# Single swaps in a nanobody against an ASCH domain protein

The target is an ASCH domain-containing protein from Eubacteriales.

Target sequence: MILFKPEHVEPILSGCKTQTRRLGKKRWKVGSVHQCRLSYRMEPFAYVRVTAVRRERLGNITDDDARREGYLSVEAYREAFERIYGFWDPDVDVWVVDFELVRQS

Starting nanobody, numbered sequentially along the chain: QVKLEESGGGSVQTGGSLRLTCAASGRTLSKYNVGWFRQAPGKEREFVSGIYSDDNTRGYADSVKGRFTISRDNAKNTVDLQMNSLKPEDTAIYYCAAIPEDYDLFFWKELAYWGQGTQVTVSS

Computed backbone of the complex, before any changes:
């Protein structure tokens, strides 16, 4: 199971969002399939297969990566990240998880 | 379920220091991402600092970066926040929050276990 914020639902369902950055421990294996949910209690809104996992410095995000995250630019991604996390530190390491939609019409 | 208890709050003058401790019982914090949050009167609860279960990842709000240091002691089952160069703007109730390591601190509103809070007051 992978949790997302409400703003991510439409980008995932449309196939525009194919990447997520997560702090902390590695949790994902290439090839694994996960439910996408807004909470434990809600039904999954999508299913995704992990296609790549890499370790990367947060500040190394490119405009192409930001679009894969579902944002128009690095600036838009940074603003959303800061709103949600409460900080932006370009020097922290993240897991970058690439994925593809598997149960979307 | 993890139970959290904050300590170390109090009153200090501008420029002073305090050390907050978040002690856990019921579960080991080694399997949790832990954050410090604060709430000033009339304001929403905001992120201050976080430490992830991998022990290599720390986050700091811009307003506290360089002044506050978060640390984890798995043997004591605690997470500390060392607060230096305190300002009146740091006055708030400080809360410890723990989220299972499977999830990012991003989901603190949805998933966190919370302590009761400890008051920090910084006078001019």
């Amino acid at each position: 199971m992978i949790l997302f914020k409400p703003e991510h639902v439409e980008p995932i369902l449309s196939g525009c969002k194919t990447q997520t950055r997560r702090l902390g421990k590695k949790r994902w294996k290439v090839g694994s399939v996960h439910q996408c949910r807004l909470s434990y209690r809600m039904e999954p809104f999508a299913y995704v297969r992990v296609t790549a996992v890499r370790r990367e410095r947060l500040g190394n995000i490119t405009d192409d990566d930001a679009r894969r995250e579902g944002y128009l630019s690095v600036e838009a991604y940074r603003e959303a990240f800061e709103r949600i996390y409460g900080f932006w530190d370009p020097d922290v390491d993240v897991w970058v998880v690439d994925f593809e939609l598997v149960r979307q019409s | 379920q993890v139970k959290l208890e904050e300590s170390g709050g109090g009153s200090v003058q501008t420029g002073g220091s305090l050390r907050l401790t978040c002690a856990a019982s019921g579960r080991t914090l080694s399997k949790y991402n832990v954050g410090w949050f604060r709430q000033a009167p009339g304001k929403e609860r905001e992120f201050v600092s976080g430490i992830y279960s991998d022990d290599n990842t720390r986050g700091y709000a811009d307003s506290v970066k360089g002044r506050f240091t978060i640390s984890r002691d798995n043997a004591k089952n605690t997470v500390d926040l060392q607060m230096n160069s305190l300002k009146p703007e740091d006055t708030a109730i400080y809360y410890c929050a723990a989220i299972p390591e499977d999830y990012d601190l991003f989901f603190w509103k949805e998933l966190a276990y919370w302590g009761q809070g400890t008051q920090v007051t910084v006078s001019s």

All structures and binding effects described here are computed by a prediction model, and none is measured in a laboratory.

## Step 1: D104L

Swapping D104 in the binder's CDR3 for leucine ranks far worse than the starting design, which remains the reference. The aspartate hydrogen-bonds to the backbone of target L23 and to target Y85, against which it also rests. Leucine is similar in size but cannot make these bonds, a likely reason why the model finds no reliable binding mode.

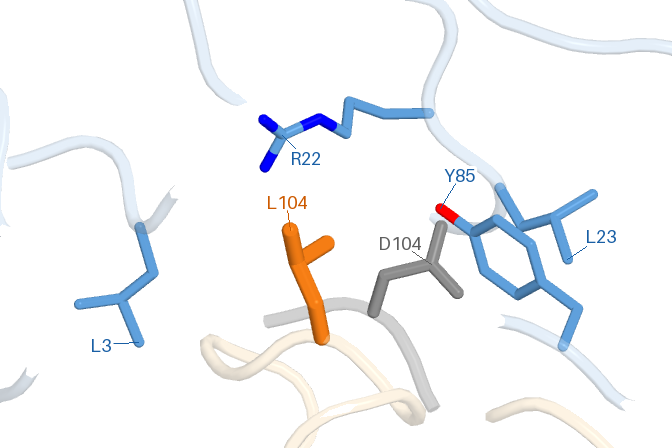
D104L beside target L3, R22, L23 and Y85, with the old side chain in gray, the new one in orange and target residues in blue. In every panel, a dashed line is a polar contact in that particular model; the text counts only contacts that most of the models share.

## Step 2: F107D

The CDR3 swap F107D is predicted to be neutral and is not kept. Contact with target L3 and F4 gives way to a salt bridge with target K5. Elsewhere, binder D104 gains hydrogen bonds to target L3 and R22, while binder Y103 and T57 lose packing. The polar gains may roughly offset the nonpolar losses.

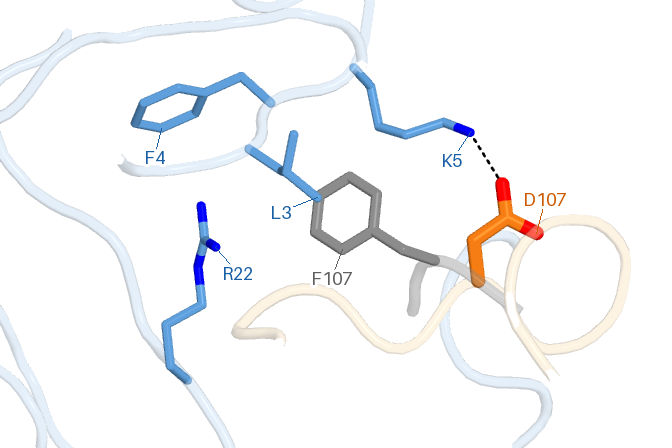
F107D with target L3, F4, K5 and R22.

## Step 3: D104T

With threonine at binder position 104, predicted affinity decreases, and the reference stands. Threonine still touches target Y85, but the hydrogen bonds to it and to the L23 backbone disappear. A small polar group appears to preserve the pose without replacing the carboxylate.

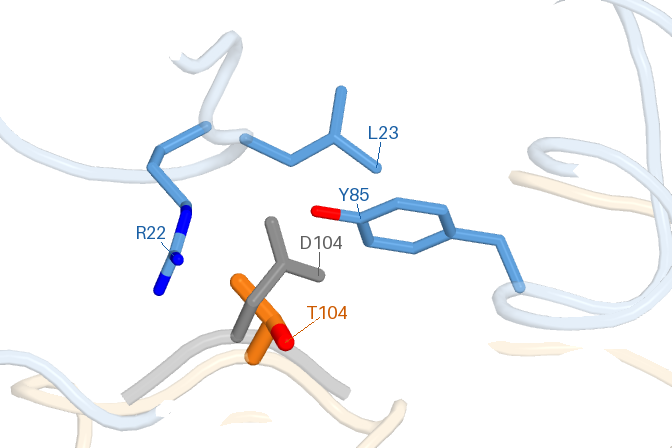
D104T near target R22, L23 and Y85.

## Step 4: D104F

D104F is predicted to be strongly deleterious and is discarded. The aspartate's bonds to target L23 and Y85 are gone, and the complex cannot be modelled with confidence. A bulky nonpolar ring probably leaves those polar groups without a partner.

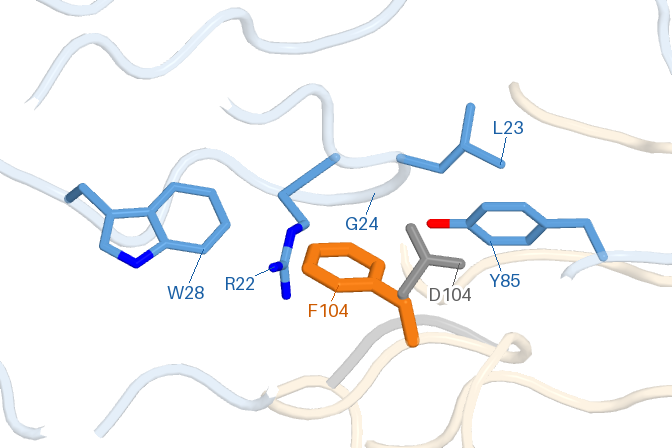
D104F among target R22, L23, G24, W28 and Y85.

## Step 5: E110Y

Replacing E110 in CDR3 with tyrosine ranks much worse, so glutamate stays. It forms a salt bridge with target K5, whereas the tyrosine variant has no dependable pose. Loss of the charge pair is a plausible cause, though the added bulk could also matter.

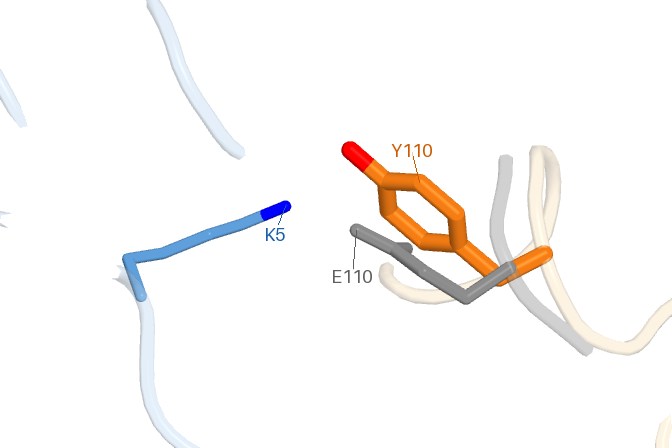
E110Y and target K5.

## Step 6: Y52G

Predicted binding is sharply reduced by Y52G in CDR2, and the swap is dropped. The tyrosine lies against target L23 and G24; with glycine, the binder's placement becomes uncertain. Removing the ring presumably empties this contact and may loosen the loop.

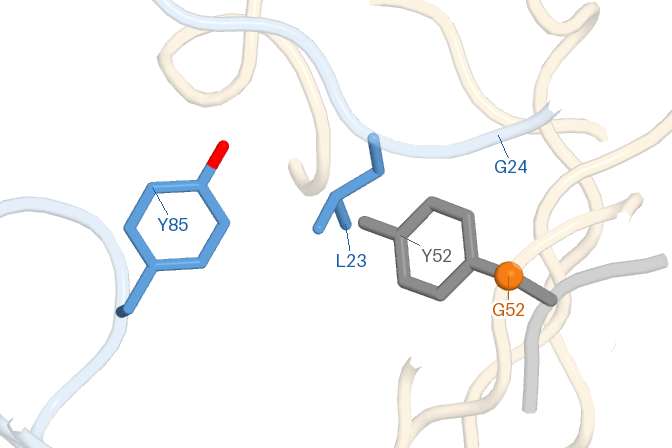
Y52G next to target L23, G24 and Y85.

## Step 7: T57R

T57R, also in CDR2, ranks far below the reference and is set aside. The compact threonine sits against target L23, while arginine yields no trustworthy complex. A long, positive side chain may be hard to accommodate here, particularly with target R55 nearby.

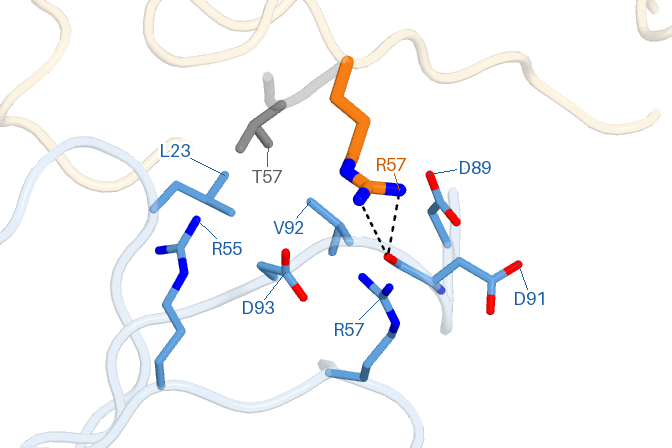
T57R with target L23, R55, R57, D89, D91, V92 and D93.

## Step 8: E101I

Predicted affinity decreases steeply with E101I in CDR3, leaving the reference as it is. The glutamate pairs with target K25 and lies along target R27, to which its backbone hydrogen-bonds. The isoleucine variant does not dock convincingly, which suggests that this basic loop favors an acidic partner.

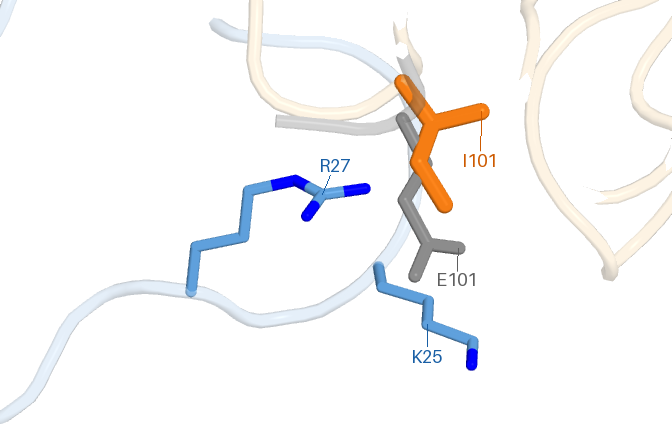
E101I facing target K25 and R27.

## Step 9: W108R

The CDR3 swap W108R ranks far worse and is not adopted. W108 has no persistent contact with the target, so the contacts do not explain why the variant lacks a reliable pose. The tryptophan may support the shape of its own loop.

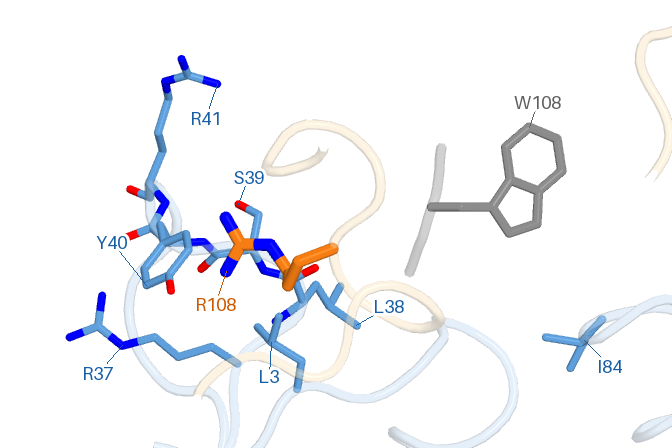
W108R, laid onto the earlier design's pose, with target L3, R37, L38, S39, Y40, R41 and I84.

## Step 10: D104W

Tryptophan at binder position 104 is predicted to be highly deleterious, and aspartate is retained. Its hydrogen bonds to target L23 and Y85 are lost, with no credible pose to replace them. As with leucine and phenylalanine, hydrophobic surface seems a poor substitute for a small acid.

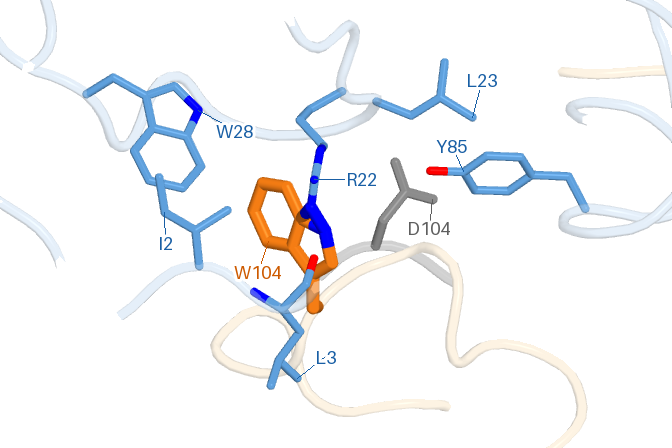
D104W among target I2, L3, R22, L23, W28 and Y85.

## Step 11: D102E

Predicted binding is improved by D102E in CDR3, and this variant becomes the reference. The aspartate only grazes target R27, whereas the glutamate residue hydrogen-bonds to it through the binder's backbone. The charge is the same and no new salt bridge appears, so the longer side chain may act indirectly, letting the loop settle against R27.

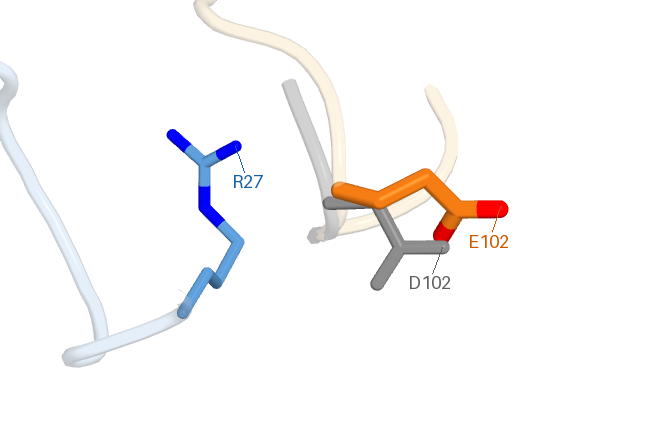
D102E beside target R27.

## Step 12: T57A

T57A in CDR2 ranks much worse than the D102E reference and is not carried forward. Alanine loses the threonine's contact with target L23, and binder D54 comes away from target G24. A new contact between binder F106 and target R22 does not compensate. Where arginine may be too long, alanine is probably too small.

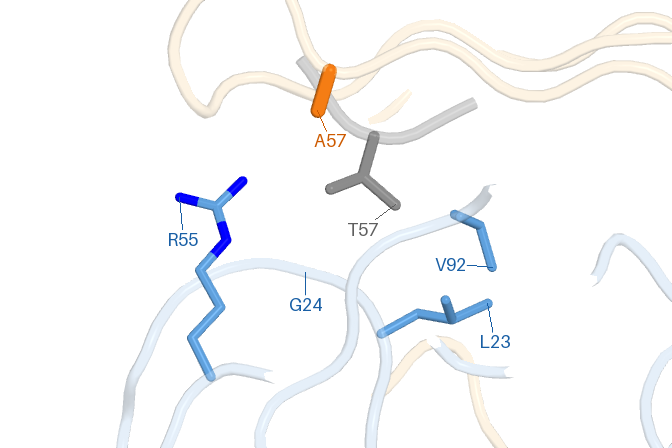
T57A with target L23, G24, R55 and V92.

## Step 13: Y52F

The CDR2 swap Y52F is predicted to be beneficial and joins D102E in the reference. The ring keeps target L23 but exchanges G24 for V92, and the whole binder shifts. Binder T57 leaves L23 and hydrogen-bonds to target R55, while framework residues Y60 and K65 make new contacts with target D89, a backbone hydrogen bond and packing respectively.

The move costs the hydrogen bond from binder D104 to target Y85 and the contact of binder Y103 with target M1. Removing the hydroxyl plausibly lets the ring occupy a more nonpolar site, bringing the framework along with it.

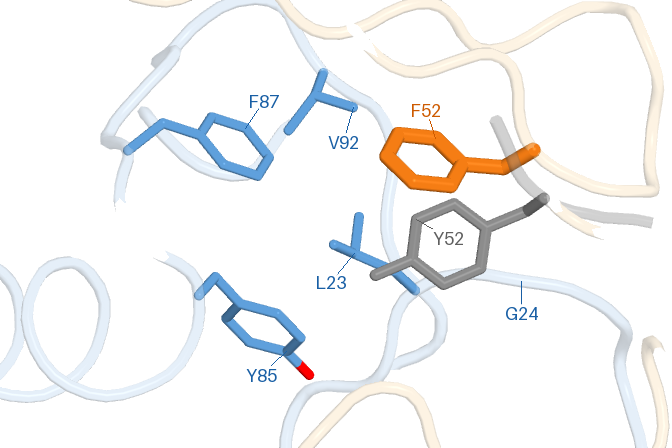
Y52F with target L23, G24, Y85, F87 and V92.

## Step 14: F106Y

F106Y in CDR3 ranks better and is added to the reference. Both rings nestle among target F4, K5, H8, R22, I84 and Y85, and both residues hydrogen-bond to K5 through their backbone. Elsewhere, binder F52 loses touch with target V92. These contacts do not account for the gain, although a hydroxyl may suit the site's partly polar lining.

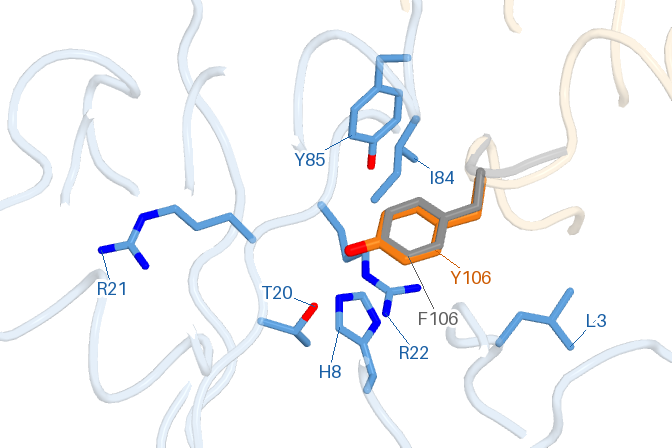
F106Y among target L3, H8, T20, R21, R22, I84 and Y85.

## Step 15: T57V

Predicted binding is essentially unchanged by T57V in CDR2, so the reference keeps threonine. Valine maintains contact with target V92 but gives up the hydrogen bond to target R55, and binder D54 gains contact with target K25. Together with arginine and alanine, which were tried in the earlier pose, this suggests that a compact, branched shape matters more than the hydroxyl.

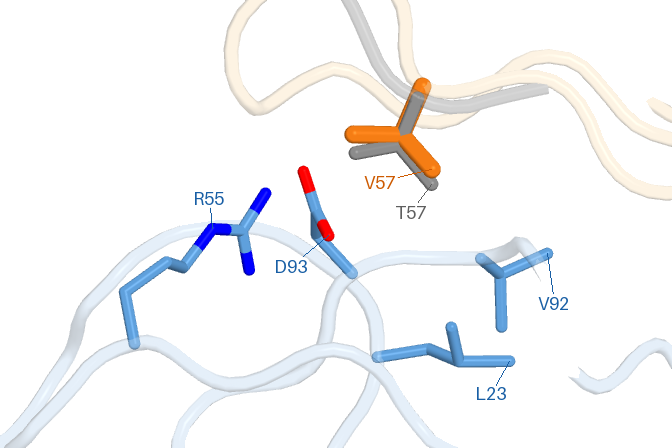
T57V near target L23, R55, V92 and D93.

## Step 16: D104L

Applied to the current reference, D104L ranks far worse and is discarded. In this pose the binder's aspartate forms salt bridges with target R22 and R27, lies against L3 and hydrogen-bonds to its backbone, and uses its own backbone to bond to Y40. Leucine merely rests on R22.

Binder Y106 also loses its contact with target F4 and its hydrogen bond to K5. The partners of D104 have changed since step 1, yet both poses appear to depend on its carboxylate.

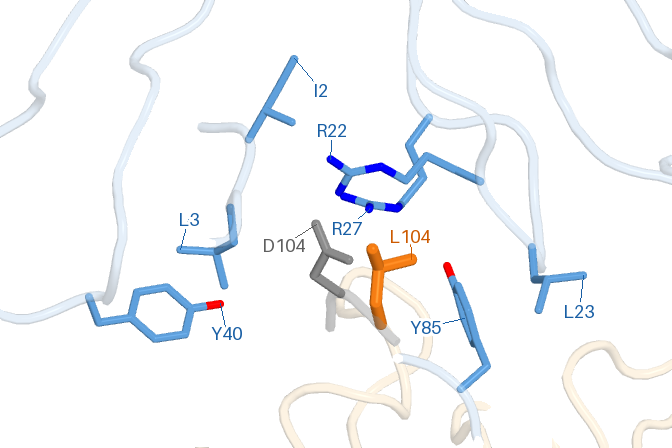
D104L with target I2, L3, R22, L23, R27, Y40 and Y85.

## Step 17: F52Y

With F52Y in CDR2, predicted affinity decreases greatly, and phenylalanine is kept. The ring moves from target L23 and F87 back to L23 and G24, and the binder shifts again. The hydrogen bonds from binder T57 to target R55 and from binder Y60 to target D89 vanish, and binder D62 comes close to the like-charged target E82. The reversal supports the inference that this hydroxyl is incompatible with the better-ranked pose.

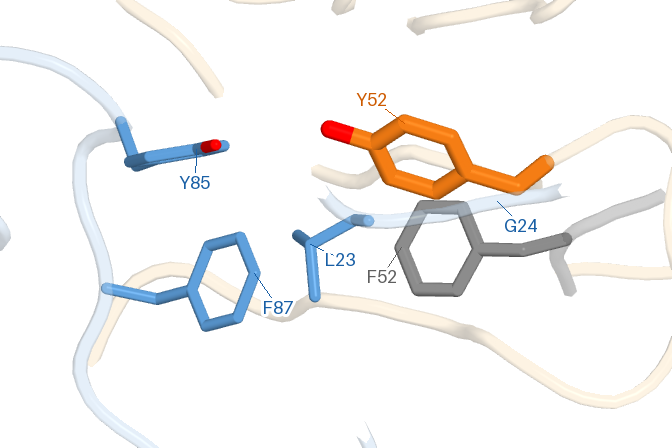
F52Y beside target L23, G24, Y85 and F87.

## What the target wants from a binder

The best design carries Y52F/D102E/F106Y. It ranks far better than the start, and its interface is predicted with confidence.

Final sequence: QVKLEESGGGSVQTGGSLRLTCAASGRTLSKYNVGWFRQAPGKEREFVSGIFSDDNTRGYADSVKGRFTISRDNAKNTVDLQMNSLKPEDTAIYYCAAIPEEYDLYFWKELAYWGQGTQVTVSS

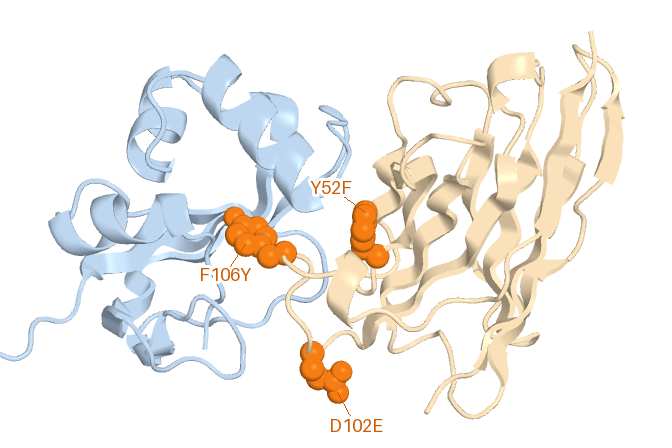
The final complex, with the target in pale blue, the binder in pale orange and the side chains that differ from the start as orange spheres.

The predictions favor an acidic CDR3 against the target's basic residues. Binder D104 pairs with target R22 and R27 and tolerates none of the replacements tried, while binder E101 pairs with target K25. Glutamate is also preferred at binder positions 102 and 110, although neither holds a steady contact in the final pose.

Aromatic rings supply much of the packing, and the preferred ring depends on the site. The predictions favor phenylalanine at binder position 52, against target L23 and F87, and tyrosine at 106, in the mixed site around target H8, R22, I84 and Y85. Position 57 suits threonine or valine, and 107 accepts phenylalanine or, in the starting pose, aspartate. Binder D54 and the framework residues F47, Y60 and K65 extend the interface to target R55 and the loop from G86 to D91, though no swap tests their contribution.

The changes to avoid, by these predictions, are nonpolar or aromatic replacements for the acids at 101, 104 and 110, glycine or tyrosine at 52, alanine or arginine at 57, and arginine in place of W108, a residue that seems to matter even without a steady target contact.